A binder for this site on a bacterial HTH iclR-type domain-containing protein faces a mixed surface. Its helices and loops set aromatic and aliphatic side chains beside lysines and acids, so covering the nonpolar patches also draws water away from charged groups. The binder here is an antibody Fv.

Target sequence: MTFPHEPYAVAQLAMSQLKSAIYLLLKDAKSVGMKNSEIGRALGIYTGHVEHEGHISRTLLSIMEAEGVVEQNKETKLWSLKKI

Starting design: VH: QVQLVQSGAEVKKPGASVKVSCKASGYTFTNYNINWMRQAPGQGLEWMGWIYVKKDKPKYADKFQGRVTFTLDTSISTAYMELSRLRSDDTAVYYCARELYGPQAFDYWGQGTLVTVSS VL: DVVMTQSPLSLPVTLGQPASISCRSSQSLLEYYGIILLHWYLQKPGQSPQLLIYKASNRFSGVPDRFSGSGSGTDFTLKISRVEAEDVGVYYCMQDLYEPPTFGQGTKLEIK

All structures and binding effects described here are computed rather than measured. Numbering runs sequentially along each chain and follows no antibody convention. Binder residues are marked heavy or light, and unmarked residues belong to the target.

At the start, the first light-chain loop lies against the helical surface around Tyr23, and the third reaches Lys27 and Ile84. The heavy chain mainly covers Asp28, Ala29, Lys30 and Val32. Each variant is compared with the running best, initially the starting design.

The first mutation is light tyrosine 33 to glutamine. The tyrosine rests against Lys19, Ser20, Tyr23, Met64 and Val69 and hydrogen-bonds to Glu67. This variant is predicted to bind about as well as the start, which remains the running best. Glutamine touches Lys19 and hydrogen-bonds to Ser16, while neighboring light Tyr32 takes over contact with Lys19, Met64 and Glu67, probably compensating for the missing ring.

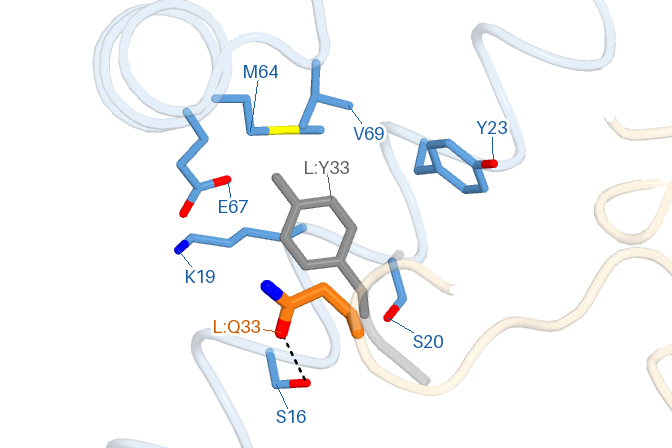
Light tyrosine 33 (gray) to glutamine (orange), with target residues in blue, including Ser16, Lys19 and Glu67. Here and below, any dashes link polar atoms that lie close in one sampled model; the text goes by what most predictions agree on, which may be fewer bonds.

Heavy proline 103 to alanine alters a residue of the third heavy loop that only grazes Leu24. Predicted affinity improves over the running best, and the mutation is kept. Alanine itself merely brushes Asp28, but the backbone of heavy Gly102 gains a hydrogen bond to that aspartate. Removing the proline ring may let the loop settle into a more suitable shape.

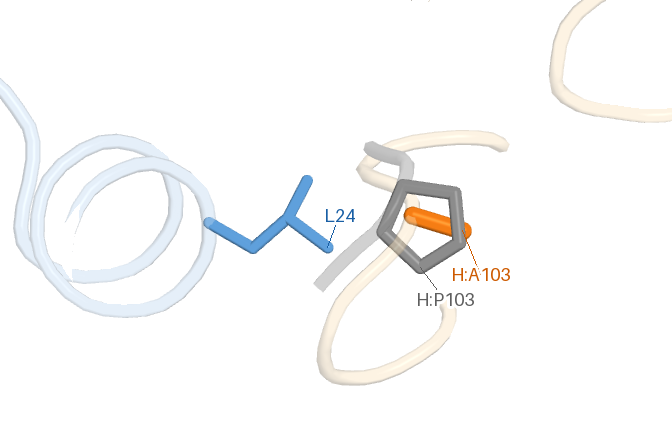
Heavy proline 103 to alanine, beside target Leu24.

On this new background comes light tyrosine 33 to glutamine again, removing the ring that spans Lys19, Tyr23 and Met64 and bonds to Glu67. Its modelled binding is judged worse than that of the running best. Glutamine and light Tyr32 rearrange their contacts as before, but heavy Tyr101 also loses its contact with Asp28. The cost may therefore depend on the state of the heavy loop.

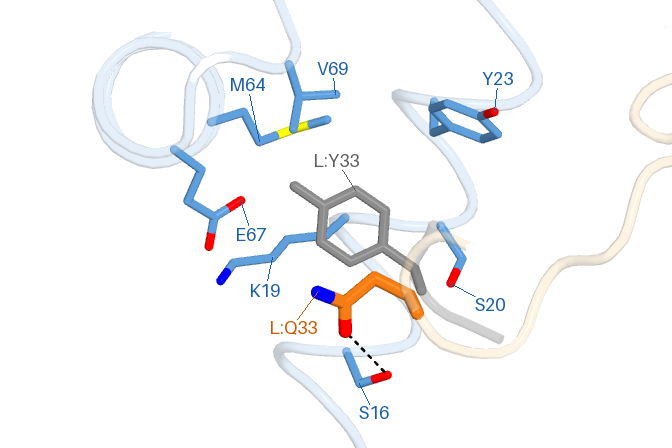
Light tyrosine 33 to glutamine, among target Ser16, Lys19, Met64 and Glu67.

Light tyrosine 98 to phenylalanine removes the hydroxyl from a ring lying against Ile84. In predicted binding, the advantage goes to the running best by a wide margin. Phenylalanine makes no lasting contact, light Leu97 also leaves Ile84, and light Tyr32 leaves Tyr23. The hydroxyl may help position the loop, although no hydrogen bond to the target accounts for its importance.

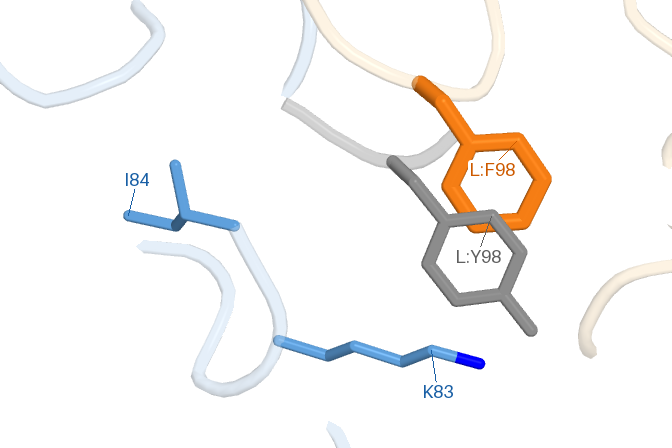
Light tyrosine 98 to phenylalanine, near target Lys83 and Ile84.

Heavy glutamate 99 to isoleucine replaces a carboxylate that forms a salt bridge with Lys30 but sits near the like charge of Asp28. Once this mutation is made, the binder is expected to grip far more loosely. Isoleucine scarcely reaches Asp28 and offers Lys30 no countercharge. The salt bridge appears to be worth more than relief from the repulsion.

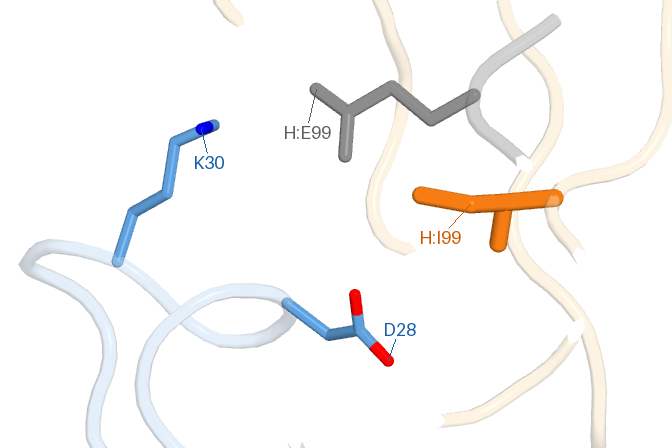
Heavy glutamate 99 to isoleucine, with target Asp28 and Lys30.

Heavy asparagine 33 to tyrosine enlarges a residue of the first heavy loop that hydrogen-bonds to the Asp28 backbone. The mutation greatly weakens computed binding. Tyrosine bonds to the backbones of Asp28 and Ala29 and touches Lys30, but heavy Tyr52 loses Ala29 and heavy Lys55 loses its salt bridge to Glu38. The ring seems to gain its contacts by displacing its neighbors.

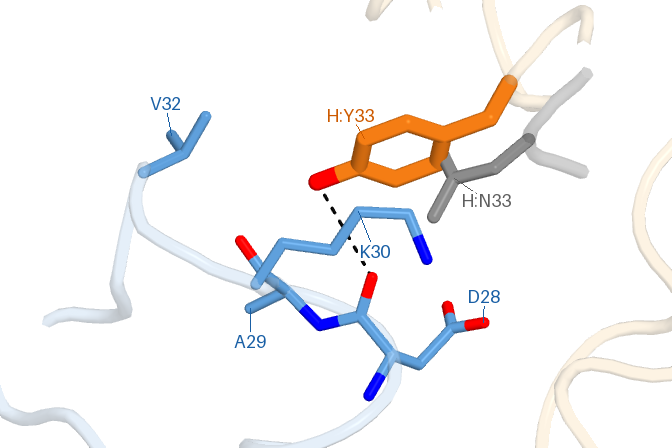
Heavy asparagine 33 to tyrosine, with target Asp28, Ala29, Lys30 and Val32.

Light leucine 97 to tryptophan changes a residue that touches Ile84 and, in the running best, hydrogen-bonds to Lys27 through its backbone. This variant is predicted to bind far worse. It cannot be placed reliably on the target, so its contacts are unknown. The indole may simply be too large for the space that leucine occupies.

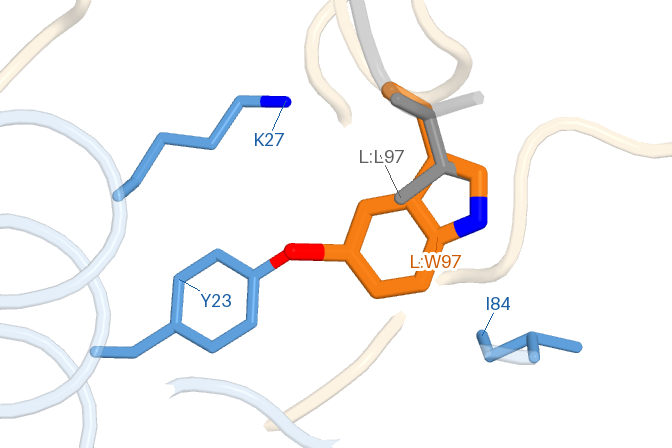
Light leucine 97 to tryptophan, with target Tyr23, Lys27 and Ile84.

Heavy alanine 103 to asparagine puts a polar amide at a position in marginal contact with Asp28. Predicted affinity falls far below that of the running best. Asparagine finds no stable partner, while heavy Tyr101 parts from Asp28 and light Leu97 from Ile84. Taken with the proline result, this suggests a preference for a small residue that leaves the backbone free.

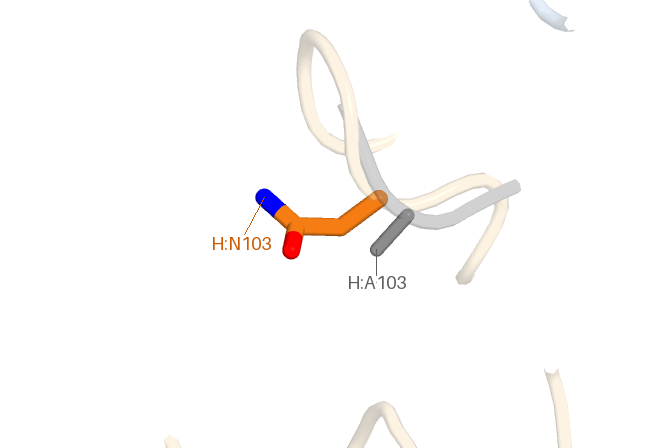
Heavy alanine 103 to asparagine, with no target residue near enough to show.

Light tyrosine 33 to isoleucine puts a branched hydrocarbon in place of the ring that meets Tyr23, Met64 and Val69 and bonds to Glu67. Against the running best, its modelled binding is judged far worse. No dependable bound structure emerges to explain the loss, but hydrophobicity alone seems insufficient here.

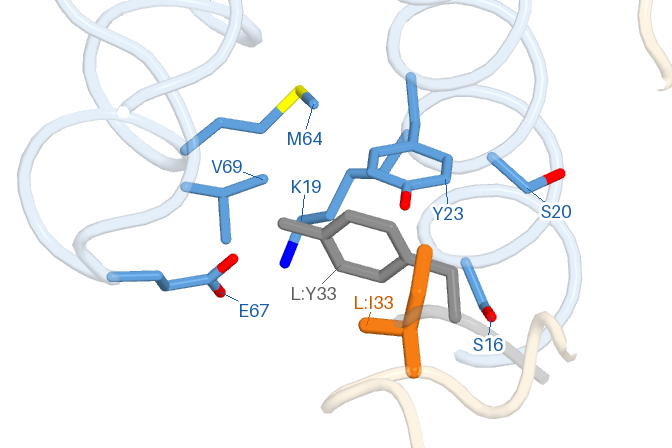
Light tyrosine 33 to isoleucine, laid onto the earlier design's pose near target Tyr23, Met64 and Glu67.

Light tyrosine 33 to tryptophan offers the same patch a larger aromatic ring, without the hydroxyl suited to Glu67. The predicted advantage lies heavily with the running best. Again the bound arrangement is uncertain. Since glutamine fares better than either nonpolar replacement, shape and polarity may matter more than bulk.

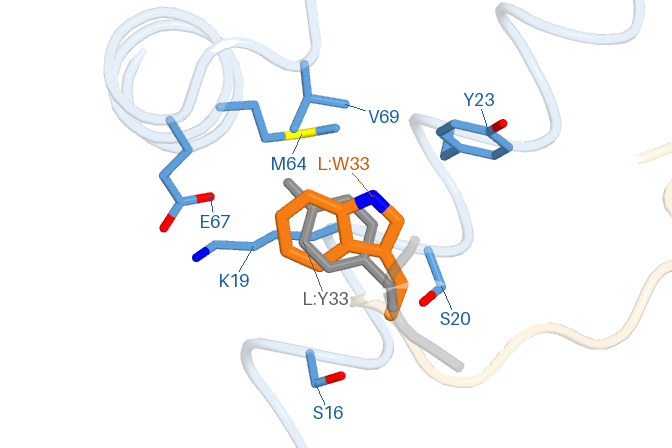
Light tyrosine 33 to tryptophan, with target Lys19, Tyr23, Met64 and Glu67.

Heavy leucine 100 to glycine removes a side chain at a position that hardly meets Asp28. With this mutation, the binder is expected to grip more tightly, and the variant becomes the running best. Glycine remains peripheral, but heavy Trp50 gains contact with Ala29 and Val32, and heavy Ala103 with Lys27. Heavy Gln104 gives up Lys27 and its hydrogen bond to Asp28, and heavy Tyr101 leaves Asp28. Added flexibility plausibly reseats the loop, and the heavy Tyr101 contact lost in several earlier variants is evidently dispensable here.

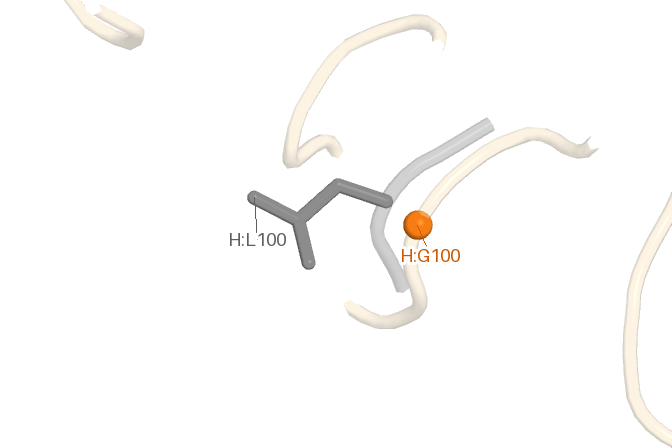
Heavy leucine 100 to glycine, with no target residue close enough to appear.

Light tyrosine 33 to proline constrains the backbone where the tyrosine now touches Lys19, Ser20, Tyr23 and Met64 and bonds to Glu67. The mutation weakens predicted binding. Proline holds no steady contact, although light Tyr32 moves onto Lys19 and Ser20 and light Glu31 reaches Ile84. The compensation looks partial, since nothing replaces the bond to Glu67.

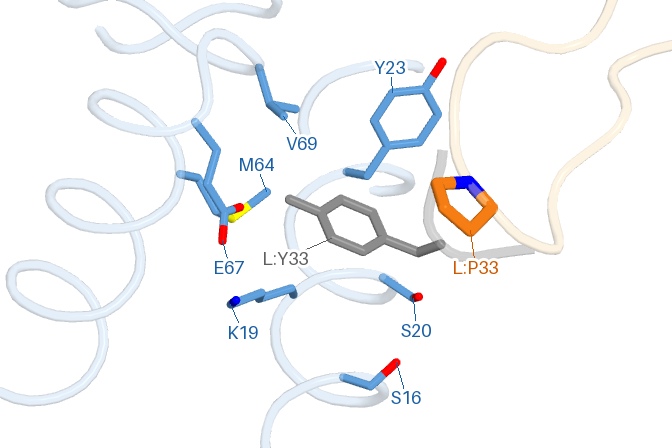
Light tyrosine 33 to proline, with target Lys19, Ser20, Tyr23 and Glu67.

Light aspartate 96 to lysine reverses the charge of a residue whose backbone hydrogen-bonds to Lys27. This variant is predicted to bind far worse. Its position on the target is unresolved, but a positive charge introduced near Lys27 and Lys30 would plausibly be repelled.

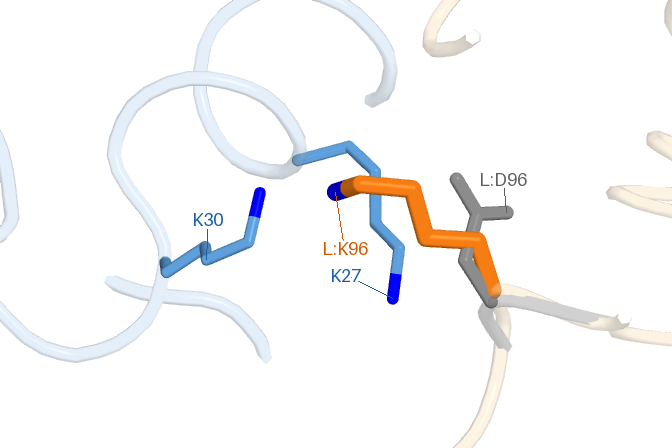
Light aspartate 96 to lysine, laid onto the earlier design's pose beside target Lys27 and Lys30.

Light glutamate 31 to alanine shortens an acidic residue of the first light loop that has no consistent target contact. Computed affinity improves over the running best, and the mutation is carried forward. Alanine settles against Tyr23, while heavy Trp50 relinquishes Ala29 and Val32. A methyl group probably suits the aromatic surface better than a carboxylate, which is costly to strip of water.

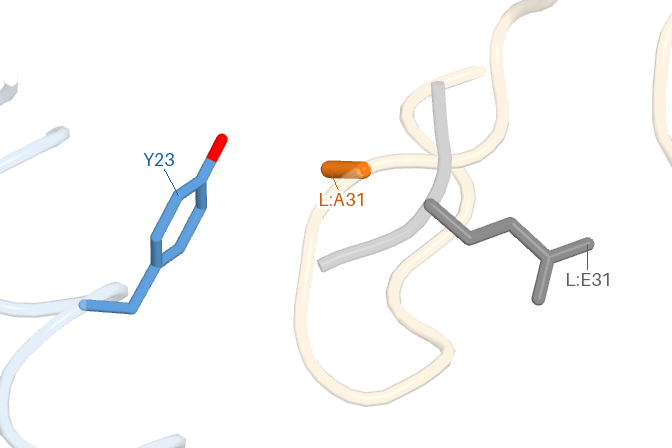
Light glutamate 31 to alanine, beside target Tyr23.

With light Ala31 in place, light tyrosine 33 to glutamine again removes the ring's packing from Lys19 across to Val69 and its bond to Glu67. Modelled binding is judged about equivalent, and the tyrosine stays. Glutamine bonds to Ser16, and light Tyr32 once more takes up Lys19, Met64 and Glu67, which likely cushions the change.

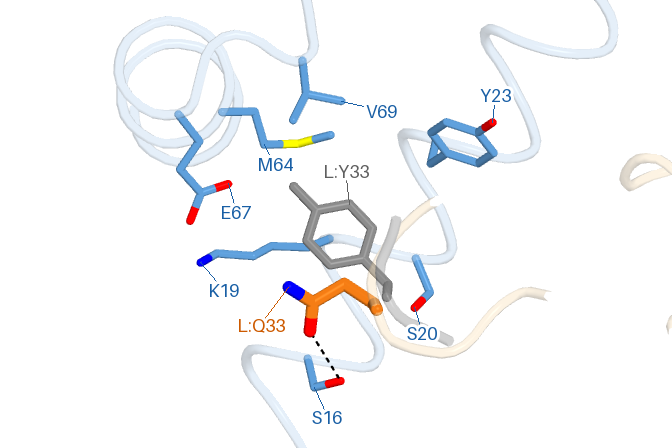
Light tyrosine 33 to glutamine, with target Ser16, Lys19, Met64 and Glu67.

Light proline 101 to tyrosine changes a residue of the third light loop that has no sustained contact with the target. In predicted binding the result is roughly a tie, so the proline is retained. Tyrosine hydrogen-bonds to Lys30, but the backbone of light Leu97 loses its bond to Lys27. The gain and loss may cancel.

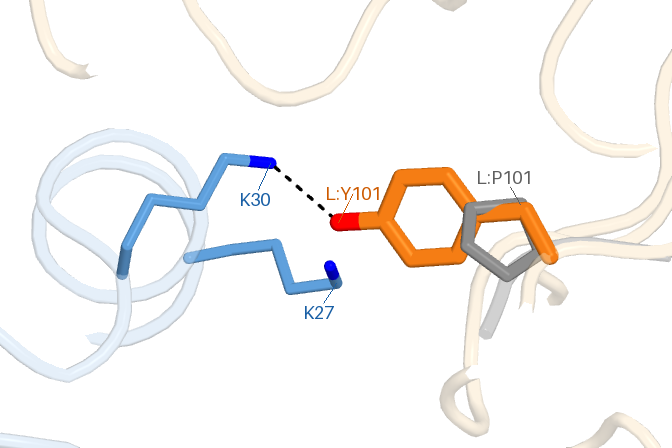
Light proline 101 to tyrosine, near target Lys27 and Lys30.

Light tyrosine 32 to histidine substitutes a smaller, more polar ring for one resting on Tyr23 and Val69. After this mutation, the binder is expected to grip about as tightly, and the running best is unchanged. Histidine keeps the same partners, suggesting that either flat ring can supply the packing.

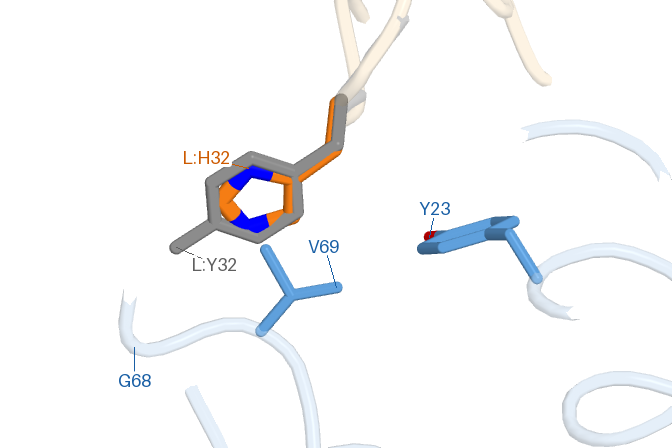
Light tyrosine 32 to histidine, with target Tyr23, Gly68 and Val69.

The best design overall combines heavy proline 103 to alanine, heavy leucine 100 to glycine and light glutamate 31 to alanine. It is predicted to bind far better than the start, and its interface is modelled with confidence.

Final design: VH: QVQLVQSGAEVKKPGASVKVSCKASGYTFTNYNINWMRQAPGQGLEWMGWIYVKKDKPKYADKFQGRVTFTLDTSISTAYMELSRLRSDDTAVYYCAREGYGAQAFDYWGQGTLVTVSS VL: DVVMTQSPLSLPVTLGQPASISCRSSQSLLAYYGIILLHWYLQKPGQSPQLLIYKASNRFSGVPDRFSGSGSGTDFTLKISRVEAEDVGVYYCMQDLYEPPTFGQGTKLEIK

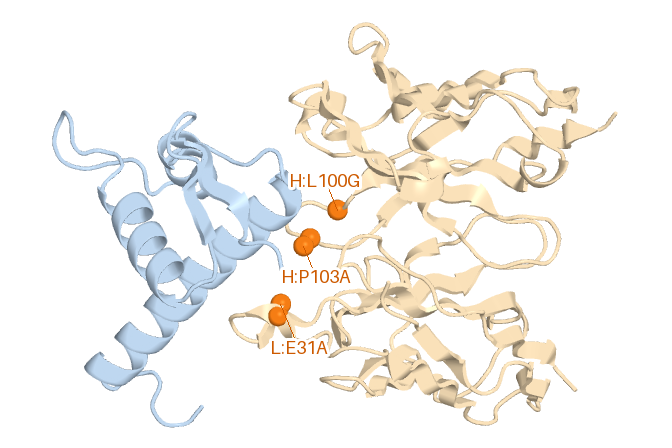
The whole final complex, with the target in pale blue, the binder in pale orange and side chains that differ from the start as orange spheres.

The predictions favor a binder that covers the Tyr23 patch closely and complements the charges beside it. On the helical surface, that means a small nonpolar residue at light 31, a ring such as tyrosine or histidine at light 32, and tyrosine at light 33 to combine packing with a hydrogen bond to Glu67. Glutamine at light 33 is tolerated in some backgrounds, whereas proline and especially isoleucine and tryptophan are disfavored. At Ile84, light Leu97 and Tyr98 are best kept, down to the tyrosine hydroxyl.

Around Lys27, Asp28 and Lys30, the predictions favor acidic side chains at light 96 and heavy 99 and a compact hydrogen-bonding residue at heavy 33. Glycine at heavy 100 and alanine at heavy 103 appear to let the third heavy loop lie against Lys27 and offer its backbone to Asp28. The changes to avoid are a positive charge at light 96, loss of the salt bridge to Lys30, large rings at heavy 33 or light 97, and proline or asparagine at heavy 103.